The target was an endonuclease VII domain-containing protein from Actinomycetes.

Target sequence: MRRKTSEKPSGTSTVGLKRMGARGCRDCGAESKRPAPHPGPRCASHHREVVRERKLRAHGQRVEATYSITSEQYWALYQAQNGRCAICQRSTGASRKLSVDHDHKCCPGPTSCGKCVRCLACRPCNDMLGRMRDDVDSFRRAIRVLIDHPAQSVLNSLDIQEG

Starting binder, a 69-residue minibinder: QTEEERLEKSFERHLELLEEDKDPKRVARKARVILKELRKYYDRGEYKPVAEKFMKKFEEILRKAEAAQ

Here is the predicted structure of the unmutated complex.
């Protein structure tokens, strides 16, 4: 299920839950008799909203504990990157939220002081940085390979000798 | 600079950040993440002097943060 990025700064709360002969949704208004068909106090719509809010809160707490940036800062980075991975510019984080990338020369291992956060990246792009050991010269050499095709200089040299 | 030296400097920075943070719930959450990492190093026998030093420091921070809640 794909959804646009959204911020819901607050969830709904139980208001005026009435005691009746059958259970009703806690978050629907008192005039609504919408049932709560799931295990729990809410209709399907409000239940999904509460679950989403809980997941967003949990994500923000993990980001803060691990990378020392707030949930607000995380989503500000997301917006600044146009809702896409900073590297590939294709992944939106819909199925798996974009990872926080940080400079491992500053903070080795999985935690960051916050000042060495570099961007948000999808898991494959974040893993690529690690496989190249965050080494700028390796990336520069990869760029040269893509542009110059260095094998061709050698191969052309050998072909010239045939004549 | 060795990996162990980088780790030590990194944990010193995190220690300073937690000592300045006034929110005991946030301090406790961050300390638990850091202690989980340090426990992994300790259990694997990696970077033992750094792991032992900082486990003691972050355990004290966690204890104080939990007491302050």

All structures and changes in binding described here were predicted by computation, not measured.

Upon the substitutions H14F and R26Q, the complex was predicted to form less readily than with the starting design. Binder H14, in helix 1, had rested against target T111, S112 and C113 and hydrogen-bonded to the S112 backbone, while R26, in helix 2, had made a salt bridge with target E64. Phenylalanine cannot make that hydrogen bond and glutamine has no charge, so either loss may have mattered. The mutant could not be placed reliably on the target.

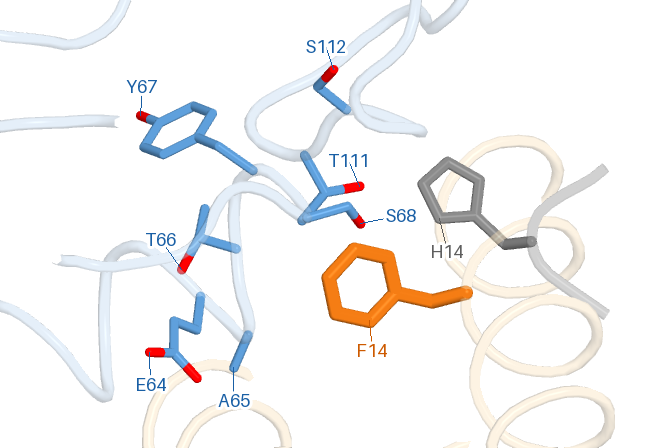
H14F near target T111 and S112, with the old side chain gray, the new one orange and target residues blue. Dashes in these pictures mark polar contacts in a single prediction; the text counts only contacts that most of the models share.

The next mutant, R6Q with R29S, was flagged as probably a looser binder than the starting design. Binder R6 had lain against target K105 and P108, and R29 had touched target Q61 and formed a salt bridge with E64. Both replacements were shorter and neutral, plausibly giving up reach and charge, though no dependable model of the complex emerged.

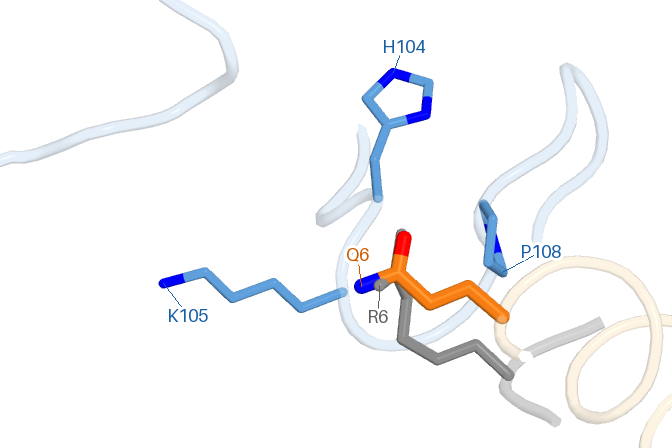
R6Q beside target H104, K105 and P108.

The L17I substitution enhanced predicted affinity and was carried forward. Isoleucine touched target C113 just as leucine had, but elsewhere in helix 1, binder S10 gained a contact with target C107 and H14 a hydrogen bond to target T111. Isoleucine branches closer to the backbone, which may have seated the helix a little differently against the target loop.

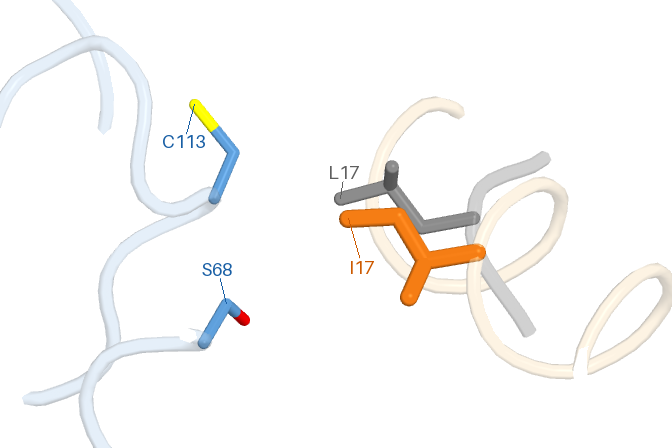
L17I with target S68 and C113.

With E3I and R6E included, the binder was expected to fall far short of the best design so far. Binder E3 had only grazed target P108, whereas R6 had leaned on both K105 and P108. The new binding geometry was uncertain, but glutamate at position 6 would bring a shorter, oppositely charged side chain to that patch. Its effect could not be separated from that of E3I.

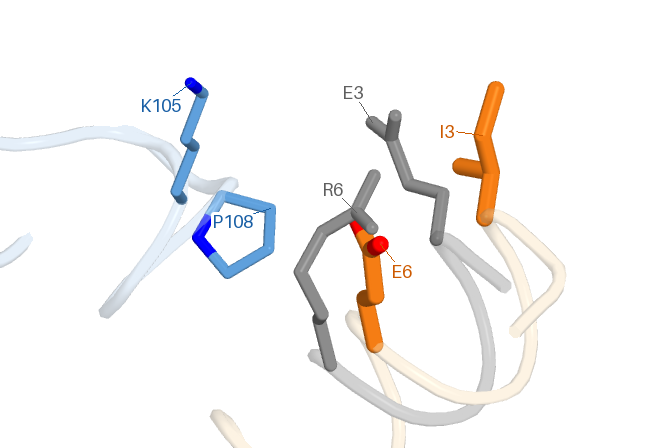
R6E and E3I near target K105 and P108.

S10N with K30R amounted to a large loss for predicted binding. Binder S10 had sat against target C107, and K30 against target A65. Both substitutions added bulk, so crowding was a possible cause, although there was no trustworthy bound structure in which to check it.

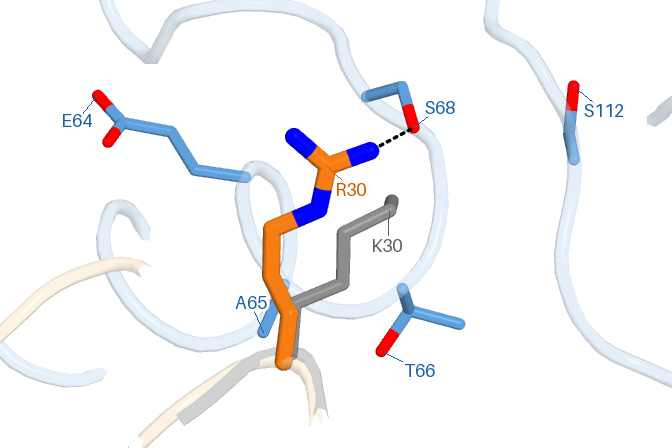
K30R near target E64, A65, T66 and S68.

Upon R29E and E37D, the modelled complex formed far less readily, and its arrangement was unclear. Binder R29 had contacted target Q61, and E37 had contacted target P110. Glutamate at 29 could be repelled by the nearby target E64, while aspartate at 37 kept the charge but shortened the reach by one carbon.

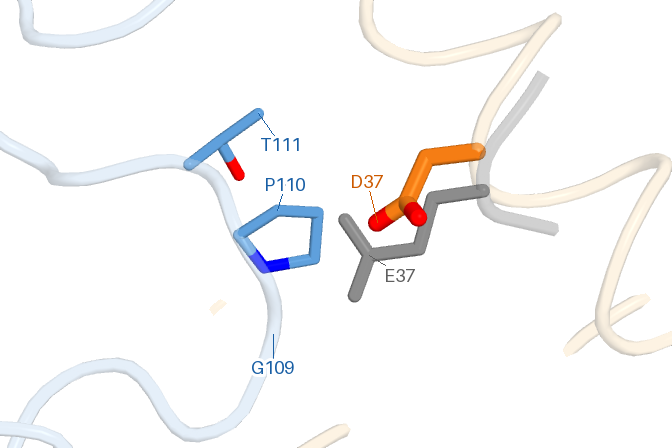
E37D beside target G109, P110 and T111.

L15V was flagged as probably binding much more loosely than the best design so far. Binder L15, in helix 1, had made no lasting contact with the target, and the mutant found no convincing position on it, so contacts did not explain the result. Valine is smaller and less suited to helices, and it may have disturbed the binder's own fold.

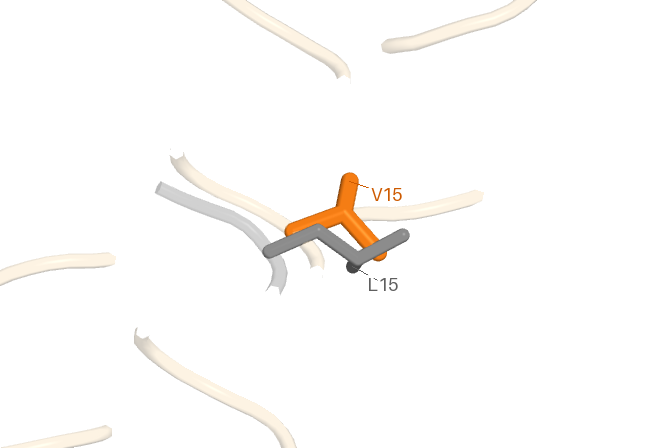
L15V, with no target residue close enough to be drawn.

The K30Y and E37K substitutions sharply reduced predicted affinity. One put a broad aromatic ring where the binder's slender lysine had met target A65, and the other reversed the charge beside target P110. Either could have spoiled the fit of helix 2, but the model left the mutant's contacts unresolved.

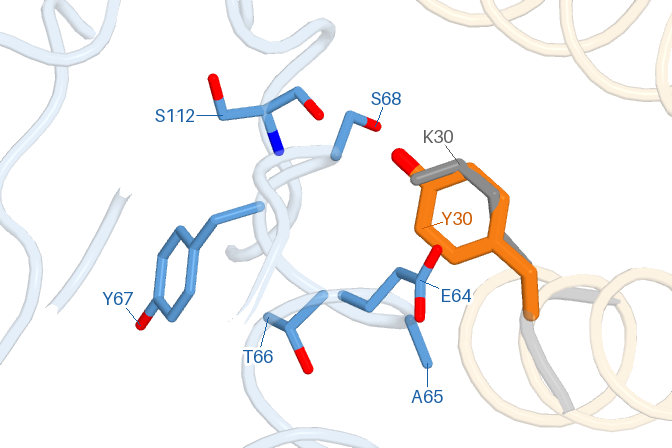
K30Y laid onto the earlier design's pose, near target E64, A65, Y67 and S68.

As long as it carried R29K and E37R, the binder was expected to lag far behind the best design so far. Lysine preserved the positive charge facing target Q61, whereas arginine reversed the charge by target P110. No reliable complex was obtained. Every replacement of binder E37 had now accompanied a large loss, suggesting that both its length and its charge mattered, though none was tested alone.

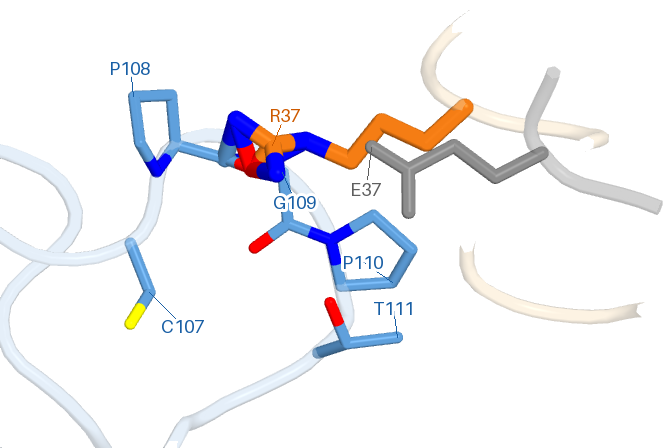
E37R beside target P108, G109, P110 and T111.

R29S with K30P came out as a heavy loss for computed binding, with no well-defined placement on the target. The original binder residues had reached target Q61 and A65. Serine offers little reach, and proline lacks the backbone NH that a helix needs, so this stretch of helix 2 may have been distorted as well as trimmed.

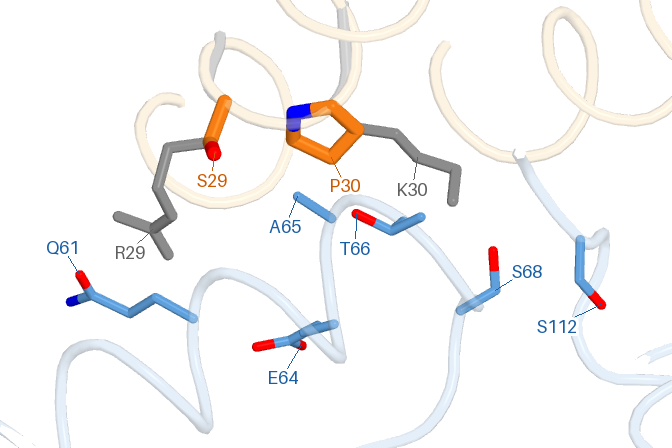
K30P and R29S laid onto the earlier design's pose, near target Q61, E64 and A65.

Upon E3D and R6K, the complex was predicted to form much less readily. Both charges were conserved, yet the binder could no longer be positioned with any certainty. Charge alone was apparently insufficient beside target K105 and P108: the fit may have needed arginine's flat guanidinium group, glutamate's extra length, or both.

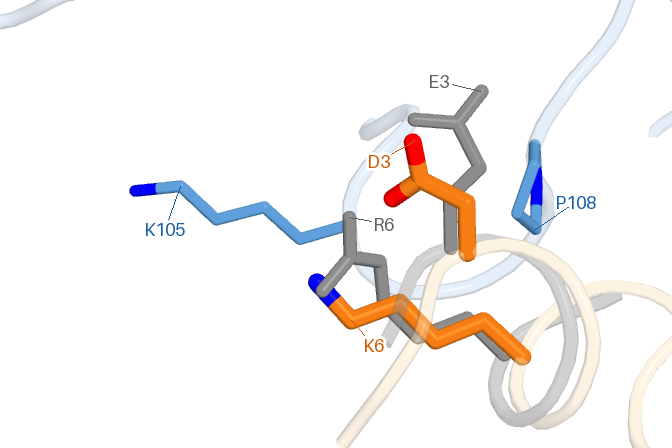
R6K and E3D near target K105 and P108.

I34M with E52A was flagged as probably binding far more tightly than the best design so far, and both were kept. Binder I34 had made no persistent target contact, but the longer, flexible methionine reached target T111, while binder H14 lost its hydrogen bond to that residue. Position 52, in helix 3, stayed out of contact before and after. The new methionine contact was a plausible contributor, but the gain belonged to the pair.

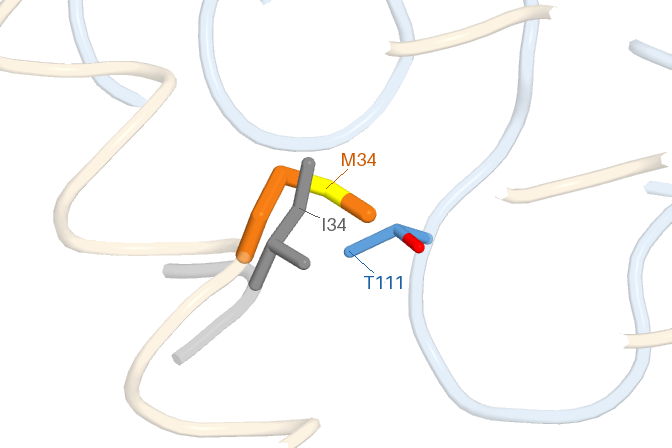
I34M with target T111.

The R6Q substitution, now made alone, reduced predicted affinity. In the best design so far, binder R6 hydrogen-bonded to the backbone of target K105 and lay against K105 and P108. Glutamine retained only the P108 contact. This suggested that arginine's length and hydrogen-bonding tip were both useful here, consistent with the earlier losses involving glutamine, glutamate and lysine.

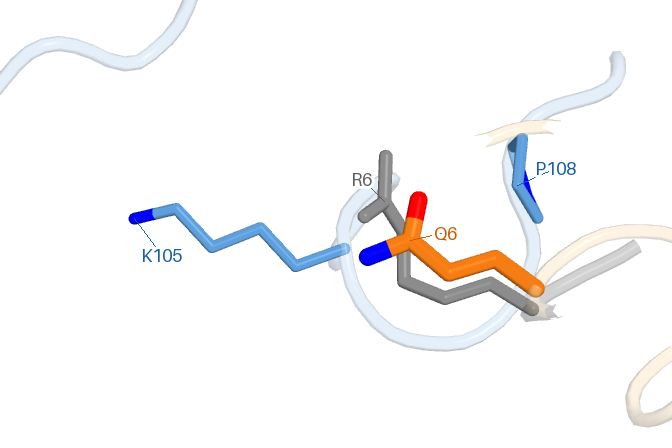
R6Q with target K105 and P108.

With K56A included, the binder was expected to track the best design so far closely. Neither lysine nor alanine at this helix 3 position engaged the target, so there was no contact to lose or gain. The substitution was not kept.

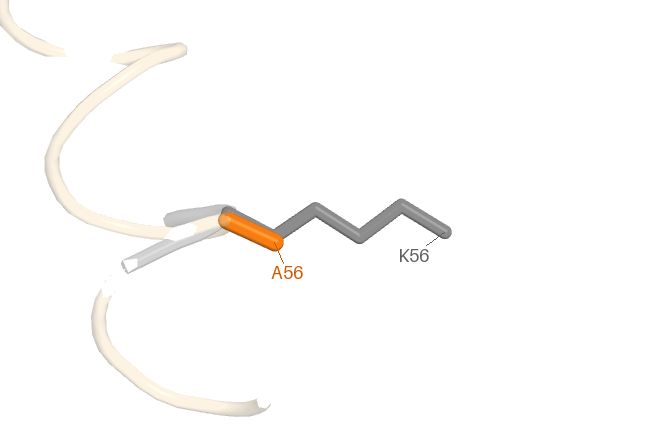
K56A, with no target residue near enough to be drawn.

K9A with D21L counted as a gain for predicted binding, and both were carried forward. Binder position 9 remained out of contact, while leucine at loop position 21 just brushed target E64, which aspartate had not engaged. So faint a contact explained little. Removing a negative charge near E64 may have helped, as may alanine's preference for helices, but the two were not tested apart.

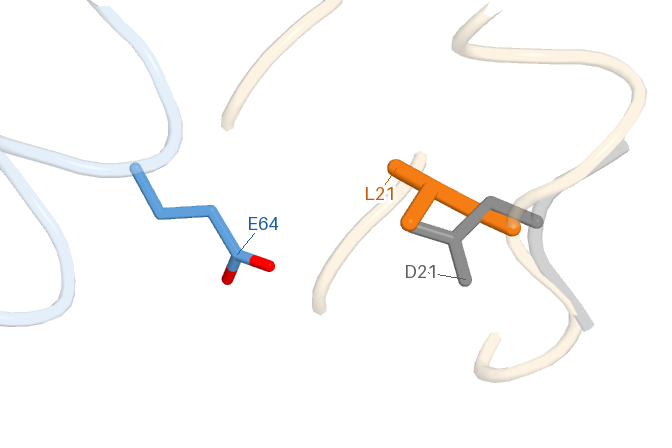
D21L near target E64.

Upon R13Q, the modelled complex formed far less readily. Glutamine still touched target C113 but lost the hydrogen bond that binder R13 had made to the backbone of target C106. Further along helix 1, E3 lost target P108, and R6 lost both its hydrogen bond and its packing with target K105. R13 therefore appeared to anchor that end of the helix against the target loop.

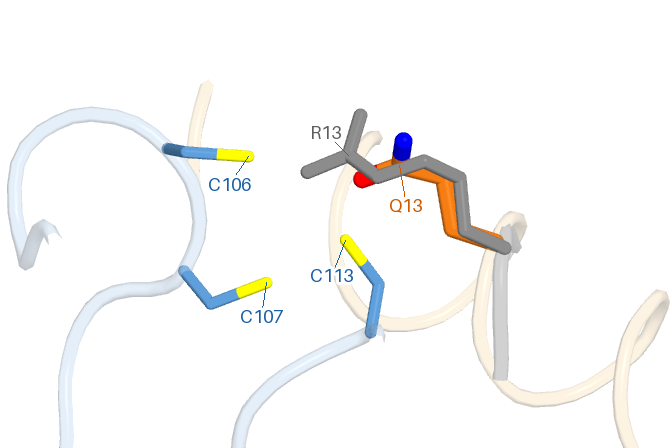
R13Q with target C106, C107 and C113.

L7M was flagged as probably indistinguishable in binding from the best design so far, and it was not kept. Methionine at binder position 7 lay against target P108 as leucine had, suggesting that either nonpolar side chain could cover the proline ring.

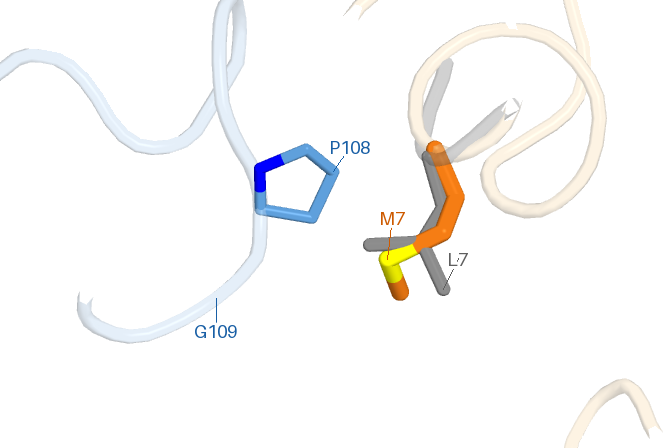
L7M beside target P108 and G109.

The best design overall carried K9A, L17I, D21L, I34M and E52A. It was predicted to bind far better than the starting design, and its interface was modelled with confidence.

Final sequence: QTEEERLEASFERHLEILEELKDPKRVARKARVMLKELRKYYDRGEYKPVAAKFMKKFEEILRKAEAAQ

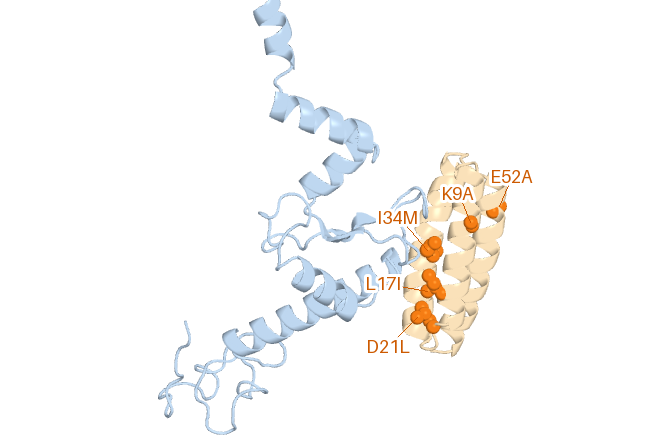
The whole final complex, with the target pale blue, the binder pale orange and side chains that differ from the start as orange spheres.

The predictions favored a binder that held the target's K105–C113 loop with helix 1. The clearest requirements were arginines at binder positions 6 and 13, hydrogen-bonding to the backbones of target K105 and C106. Around them, E3 and a leucine or methionine at 7 met target P108, a small serine at 10 met C107, and H14 lay on T111 and S112. Against target C113, isoleucine at 17 was preferred to leucine.

On helix 2, the favored design faced the target's Q61–S68 stretch with long basic side chains: R26 paired with target E64, R29 touched Q61, and K30 hydrogen-bonded to S68 and the A65 backbone, while nonpolar V33 also covered A65. Binder M34 reached target T111, and E37 rested on P110 and hydrogen-bonded to T111. The evidence for side-chain preferences on this helix came only from paired substitutions and was less certain.

The predictions argued against glutamine at binder position 6 or 13, and against valine at 15 despite its lack of target contact. More tentatively, they disfavored removing the positive charge at 26 or 29, putting bulk at 10 or 30 or proline at 30, and shortening or reversing the charge of E37. Even substitutions that conserved charge could be costly.